The target was an MFS transporter from Actinomycetes, and the sequence used may represent just one domain of it.

Target sequence: MHWPAPVMVLDPSASTGPVLVTVEYRVPADHADAFTDAMEAVGRSRLRTGALRWDLFRDGSQPDTYLEVFAVAPWEEHERQHSGRLTGYDRSAEEKARSLLDPGHPFKVSHYLPARRNSG

Starting antibody Fv: VH: EVQLVESGGGVVQPGGSLRLSCVASGFTVSKYNMNWVRQAPGKGLEWVAFVSHGRGKKYYAESVRGRFTISRDDSKNTVFLQMDSLRPEDTAIYYCAKEQHLLYGATFFALIYHWGQGTLVTVSS VL: QSALTQPASVSGSPGQSITISCTGTTSDVENFDYVSWYQQHPGKAPKAIIFDVSQRLSGISNRFSGSKFGNTASLTISGLQAEDEADYYCAAALDDYTWLFGGGTKVTVL

Co-folded model of the target and the binder:
Amino acid sequence: MHWPAPVMVLDPSASTGPVLVTVEYRVPADHADAFTDAMEAVGRSRLRTGALRWDLFRDGSQPDTYLEVFAVAPWEEHERQHSGRLTGYDRSAEEKARSLLDPGHPFKVSHYLPARRNSG
Amino acid sequence: EVQLVESGGGVVQPGGSLRLSCVASGFTVSKYNMNWVRQAPGKGLEWVAFVSHGRGKKYYAESVRGRFTISRDDSKNTVFLQMDSLRPEDTAIYYCAKEQHLLYGATFFALIYHWGQGTLVTVSS
Amino acid sequence: QSALTQPASVSGSPGQSITISCTGTTSDVENFDYVSWYQQHPGKAPKAIIFDVSQRLSGISNRFSGSKFGNTASLTISGLQAEDEADYYCAAALDDYTWLFGGGTKVTVL
């Protein structure tokens, strides 16, 4: 299966403003601690590879629902300069976190652009 | 549109020097990882040198370490490869290549997406 | 020294499917999860066709597909056409700054 191009492809360094990325997860209660622990590695991976600010939240009204949130911005805004390349460690971290999800509820990725459109 | 135009290739004797230039347009060179990749006649691709976005950390293939220097002039949007102590085995087409950094879903990927057409360096007596 | 091993050549007739292998050593497995593929026609610069093992870049025909099993990535060209005659390279980032290319495979359309 191929991911549809190009709707999910963004070049952070060409962005004029930050893009907010959210990932909604459904996690069975007995996996909650393991999922939160696994997501720490995912967060480090996001930050190393291109994200600005990373947080994981639990839905206050639906405790099995988690929201990963991070901003995507040009490299010059990152606190630590690095190449931004993925490694097999990063892949393993994502796969571990995904293995803990409710298999009946696929995670959902959303991209939010700055609300103001191009001036002009 | 992204373009990379290499220049500065030519014929040089062993032990000589050349400086290659890669003029970029359509993007700001300091915002991307930039690479030099070479291809000897009839041979495959060999990565040569890297300069990171931002502060410009530099790395080299072992075969050229100590002889080649990559650099970037942000005011001219240009990447350079200074090649000293050239050897016959350095004979190749030298490509300047822009590393693309992509967000696909929630995951960031890197690949060499944009390539120049190359400049030929011939090292012979 | 790390290496990505490809066959020197592969040939097929128009309409057939061919597969190009790219095998890394076990020391390269960590970065091999993000193999990319490049097509190079004679006299031209390389062109990226696939990233992240199997993801086709925009504008690349669905006749090109990629997969990986263990330390071997594969590029398959189905419905082989004359314009597919080119050299093909796999590549992987070994670490934060180094790219490793396979030796290249010449595809001949008979």

The site combined an N-terminal stretch (M1 to S13), a hydrophobic strand surface (V21, F70, V72, V109), and loops and helices bearing R46, R85, L86, R91 and E94. Numbering is sequential along each chain; binder residues are marked VH or VL, and unmarked residues are the target's. All structures and binding outcomes were estimated by computation, and none was measured.

The first step, VH Y104→W in CDR-H3, was predicted to spare affinity. Tyrosine had rested against W3 and V9, whereas tryptophan touched V7. One aromatic contact apparently substituted for another, and the starting design remained the running best.

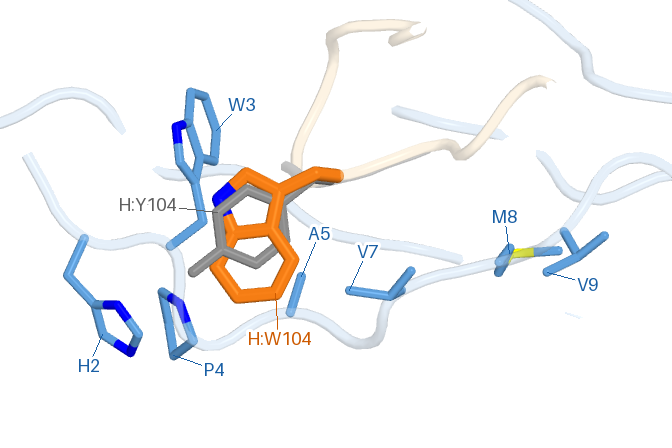
VH Y104→W near W3, V7 and V9, with the old side chain gray, the new one orange and target residues blue. Each close-up shows one of several predicted models, with close polar atoms joined by dashes; some don't hold up in repeat predictions, and the text doesn't count them.

Between the running best and VH L103→V/A106→L, the running best was by far the better predicted binder. VH L103 had paired its backbone with L10, while VH A106 lay against F70 and V109 and hydrogen-bonded to R46 through its backbone. The variant could not be placed reliably, so neither change could be blamed individually.

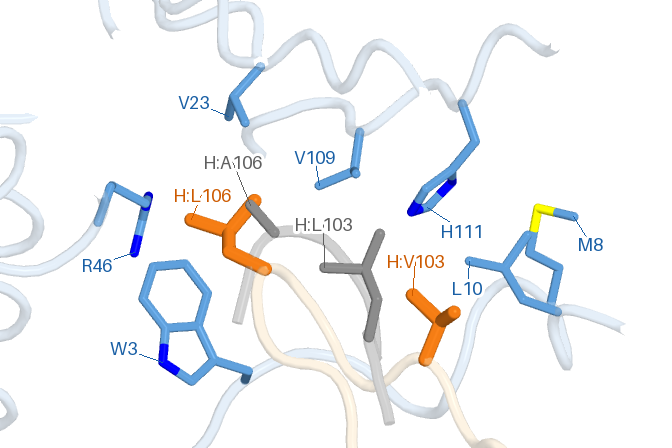
VH L103→V/A106→L near L10, R46 and V109.

VL R56→Q, in CDR-L2, was likely neutral for binding. Neither side chain engaged the target consistently. VH H53 and VH H101 picked up contacts elsewhere, to no evident benefit, and the change was not kept.

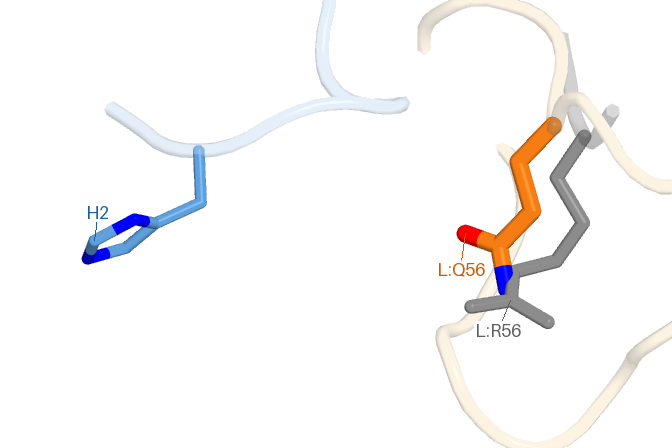
VL R56→Q, shown with target H2.

With VH G105→E, predicted affinity stayed about level. Glutamate preserved glycine's backbone hydrogen bond to H111 and also touched P6 and V109. There seemed to be room for a side chain here but little reward, so glycine stayed.

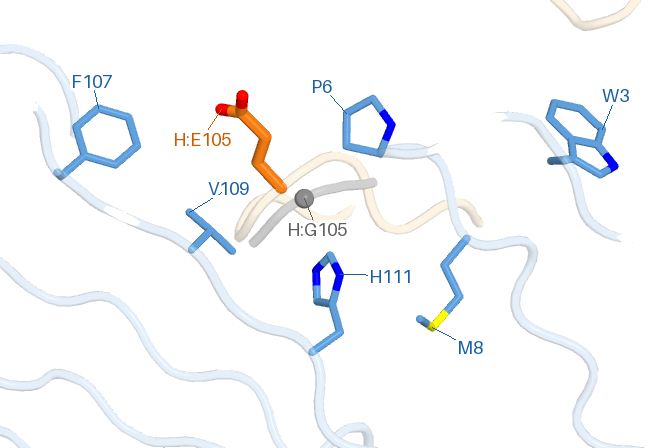
VH G105→E near P6, V109 and H111.

For VH T107→I, the computed verdict was a severely impaired binder. Threonine had touched L86 and hydrogen-bonded to E94; isoleucine touched both but could not form that bond. Placing hydrocarbon against a carboxylate probably carried a cost.

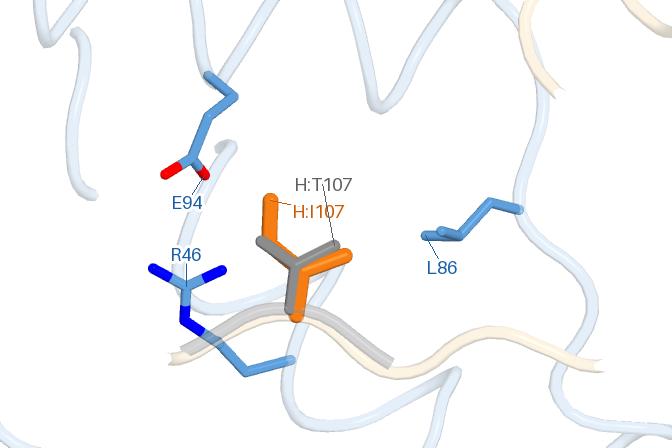
VH T107→I near R46, L86 and E94.

The VH A106→T change was predicted to compromise affinity heavily. Threonine contacted R46 and V109 but gave up alanine's contact with F70. Next door, VH T107 lost its bond to E94, and VH F108 lost G50 and A51, suggesting that even modest extra bulk displaced the loop.

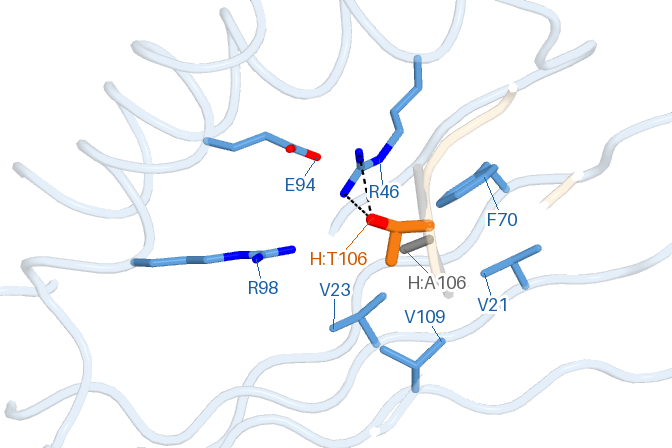
VH A106→T near R46, F70 and V109.

Set against VH F109→T/VL T98→P, the running best was again the better predicted binder. The smaller VH threonine only grazed L86, which phenylalanine had covered, and the VL proline, lacking an amide hydrogen, lost the backbone bond to R85. The whole pose shifted, and the two changes' contributions could not be separated.

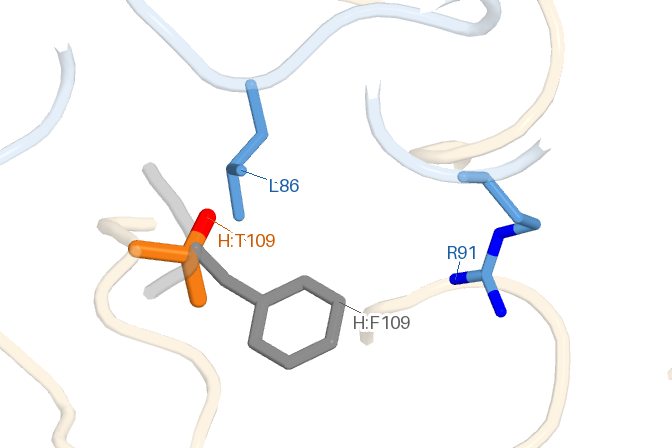
VH F109→T near L86 and R91.

VH F108→L was likely beneficial for binding. Phenylalanine had touched P12, T49, G50, A51, F70 and V72; leucine kept G50 and V72 and reached L10, while VH L103 gained V21. A smaller, flexible hydrophobe may have let the loop settle better despite its narrower reach. This variant became the running best.

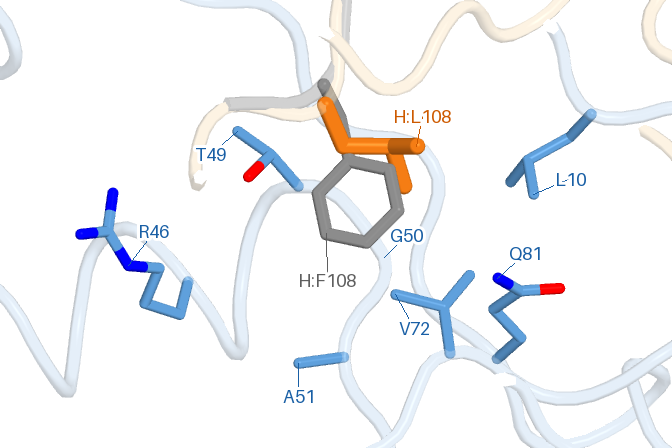
VH F108→L near L10, G50 and V72.

With VH N33→E/T107→H, predicted affinity rose, and both changes were carried forward. In CDR-H1, glutamate hydrogen-bonded to S83 as asparagine had. VH T107 had by now touched only L86, whereas histidine also reached M1 and W3 and hydrogen-bonded to E94. A ring that both packs and bonds plausibly suited this mixed surface, though neither change was tested alone. The gain came despite the loss of several VL bonds to R91.

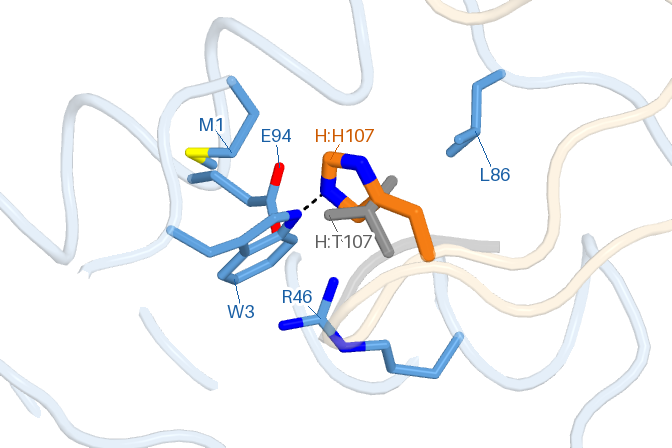
VH T107→H near M1, W3, L86 and E94.

The computed verdict on VH A106→W was a far weaker binder. Alanine had sat against W3 and F70. Tryptophan kept W3, reached R46, R98, F107 and V109, and bonded to E94, but it left F70, and VH H107 lost W3. As with threonine, the likely problem was crowding, which the new contacts did not offset.

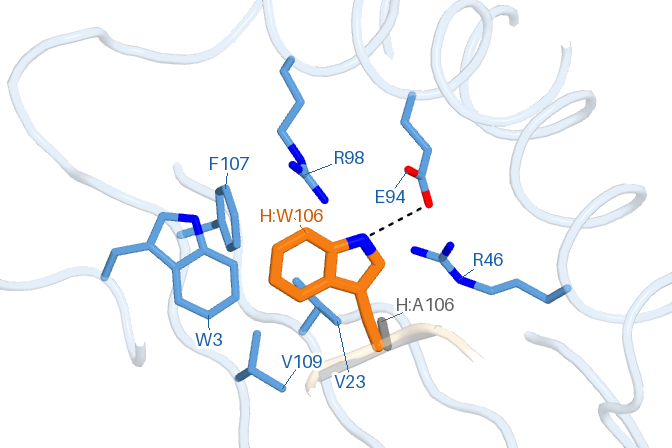
VH A106→W near W3, R46, E94 and F107.

The VL Y97→P change in CDR-L3 was predicted to reduce affinity. Both residues merely brushed R85, but neighboring VL D96 lost its salt bridge to R48 and its contact with G84. VL D95 took over the bridge, so the loop seemed to have rearranged into a less favorable form.

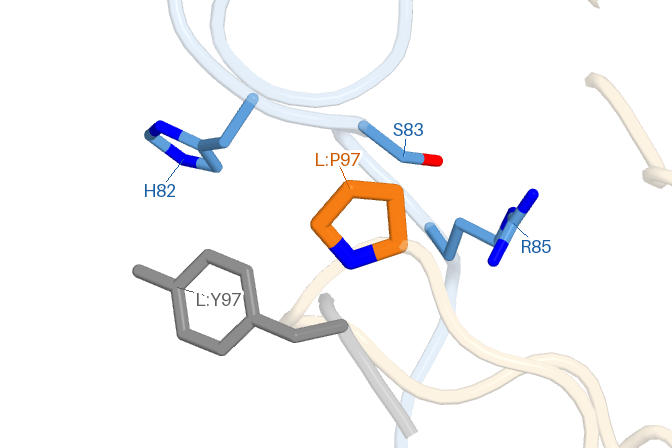
VL Y97→P near S83 and R85.

Compared with VH Y32→N/H101→F, the running best was expected to bind better. Tyrosine had lain against S13, W75 and E76, hydrogen-bonding to E76; asparagine offered only a bond to S13. Histidine had touched W75 and bonded to the backbone of S83 and G84; phenylalanine instead paired its backbone with L10. Both positions thus let go of W75, and either change could have caused the decline.

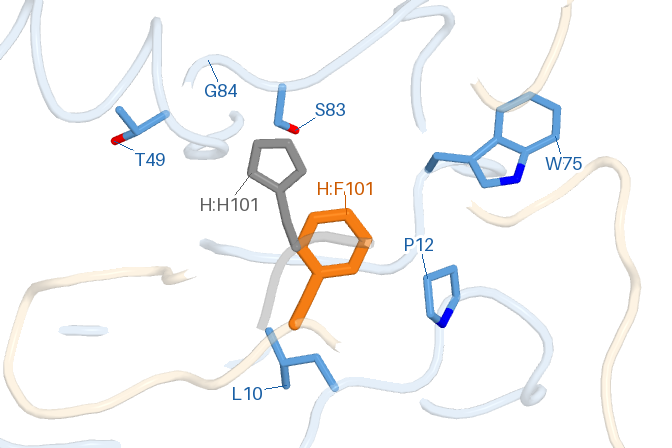
VH H101→F near L10, W75, S83 and G84.

VH A110→G was likely detrimental to binding. Alanine's methyl group had touched R85, while glycine made no lasting contact, and VL D96 lost its backbone bond to R85. Lost packing and a looser CDR-H3 were both plausible causes.

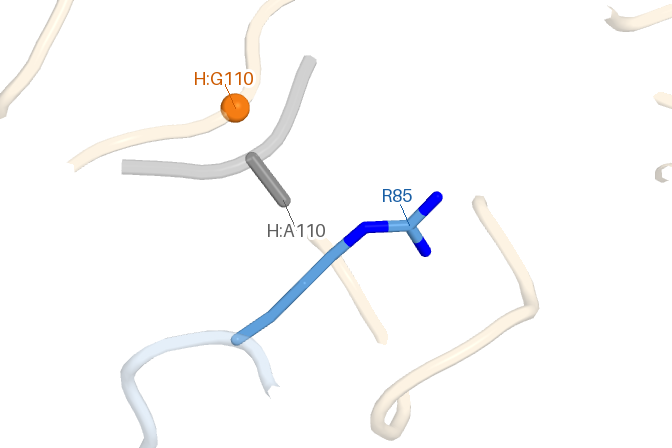
VH A110→G beside R85.

With VL Y97→G, predicted affinity fell. Glycine gained a backbone bond to R85, which tyrosine had only skimmed, yet VL D96 again lost R48 and G84. Since rigid proline and flexible glycine shared these losses, tyrosine probably helped to shape the loop.

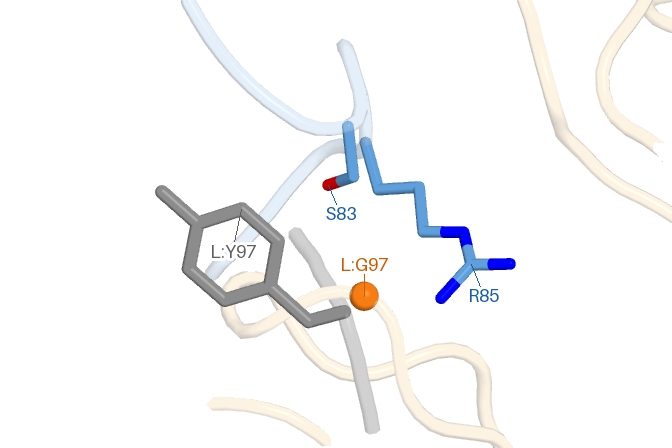
VL Y97→G near S83 and R85.

For VL D33→S, in CDR-L1, the computed verdict was an improved binder, and it became the running best. Serine stayed against R91 but gave up aspartate's salt bridge to it. Elsewhere, VH L103 gained V19 and VL D96 lost a backbone bond to R85. These contacts did not clearly explain the gain.

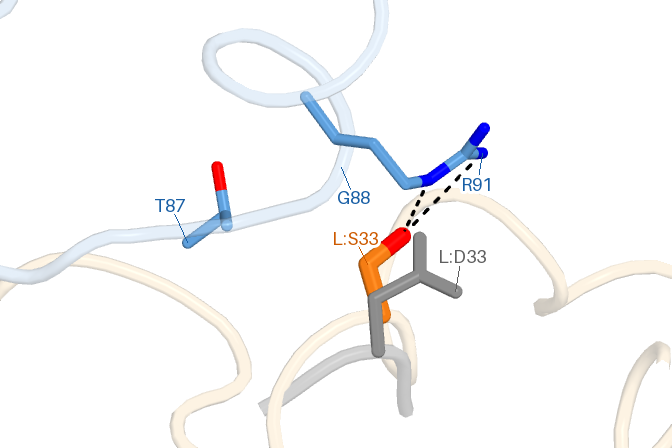
VL D33→S near T87, G88 and R91.

The best design overall carried VH N33→E/T107→H/F108→L and VL D33→S. It was predicted, with a confidently modelled interface, to bind far better than the starting design.

Final design: VH: EVQLVESGGGVVQPGGSLRLSCVASGFTVSKYEMNWVRQAPGKGLEWVAFVSHGRGKKYYAESVRGRFTISRDDSKNTVFLQMDSLRPEDTAIYYCAKEQHLLYGAHLFALIYHWGQGTLVTVSS VL: QSALTQPASVSGSPGQSITISCTGTTSDVENFSYVSWYQQHPGKAPKAIIFDVSQRLSGISNRFSGSKFGNTASLTISGLQAEDEADYYCAAALDDYTWLFGGGTKVTVL

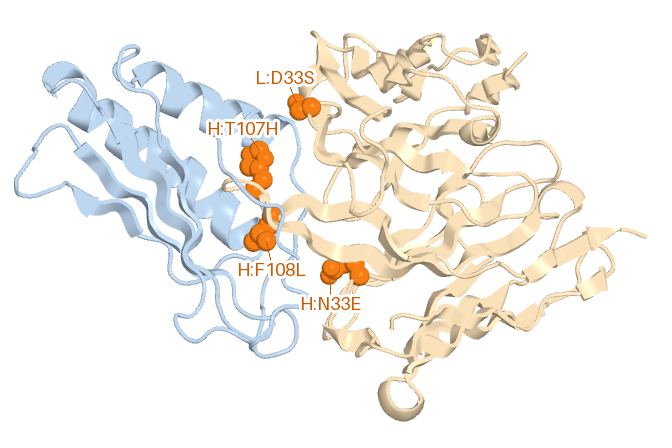
The final complex, with the target pale blue, the binder pale orange and side chains that differ from the start as orange spheres.

The predictions favored an interface carried by CDR-H3, with side chains sized to fit. VH L103 paired its backbone with L10 and lay along the hydrophobic strands. VH 106 did best as a small alanine against F70, and VH 108 preferred leucine to phenylalanine beside G50 and V72. At VH 107, the favored residues could hydrogen-bond to E94, with histidine also reaching M1 and W3.

Around this core, the predictions favored keeping VH Y32 and VH H101 against W75, VH F109 on L86 and VL T98 bonded to R85, although these were only changed in pairs. R85 was also held by VH E99, VH A110 and VL W99, and a neutral serine at VL 33 served better than aspartate beside R91. VH 104, VH 105 and VL 56 tolerated the changes tried. The things to avoid were extra bulk at VH 106, a purely hydrophobic residue at VH 107, glycine at VH 110, and proline or glycine at VL 97.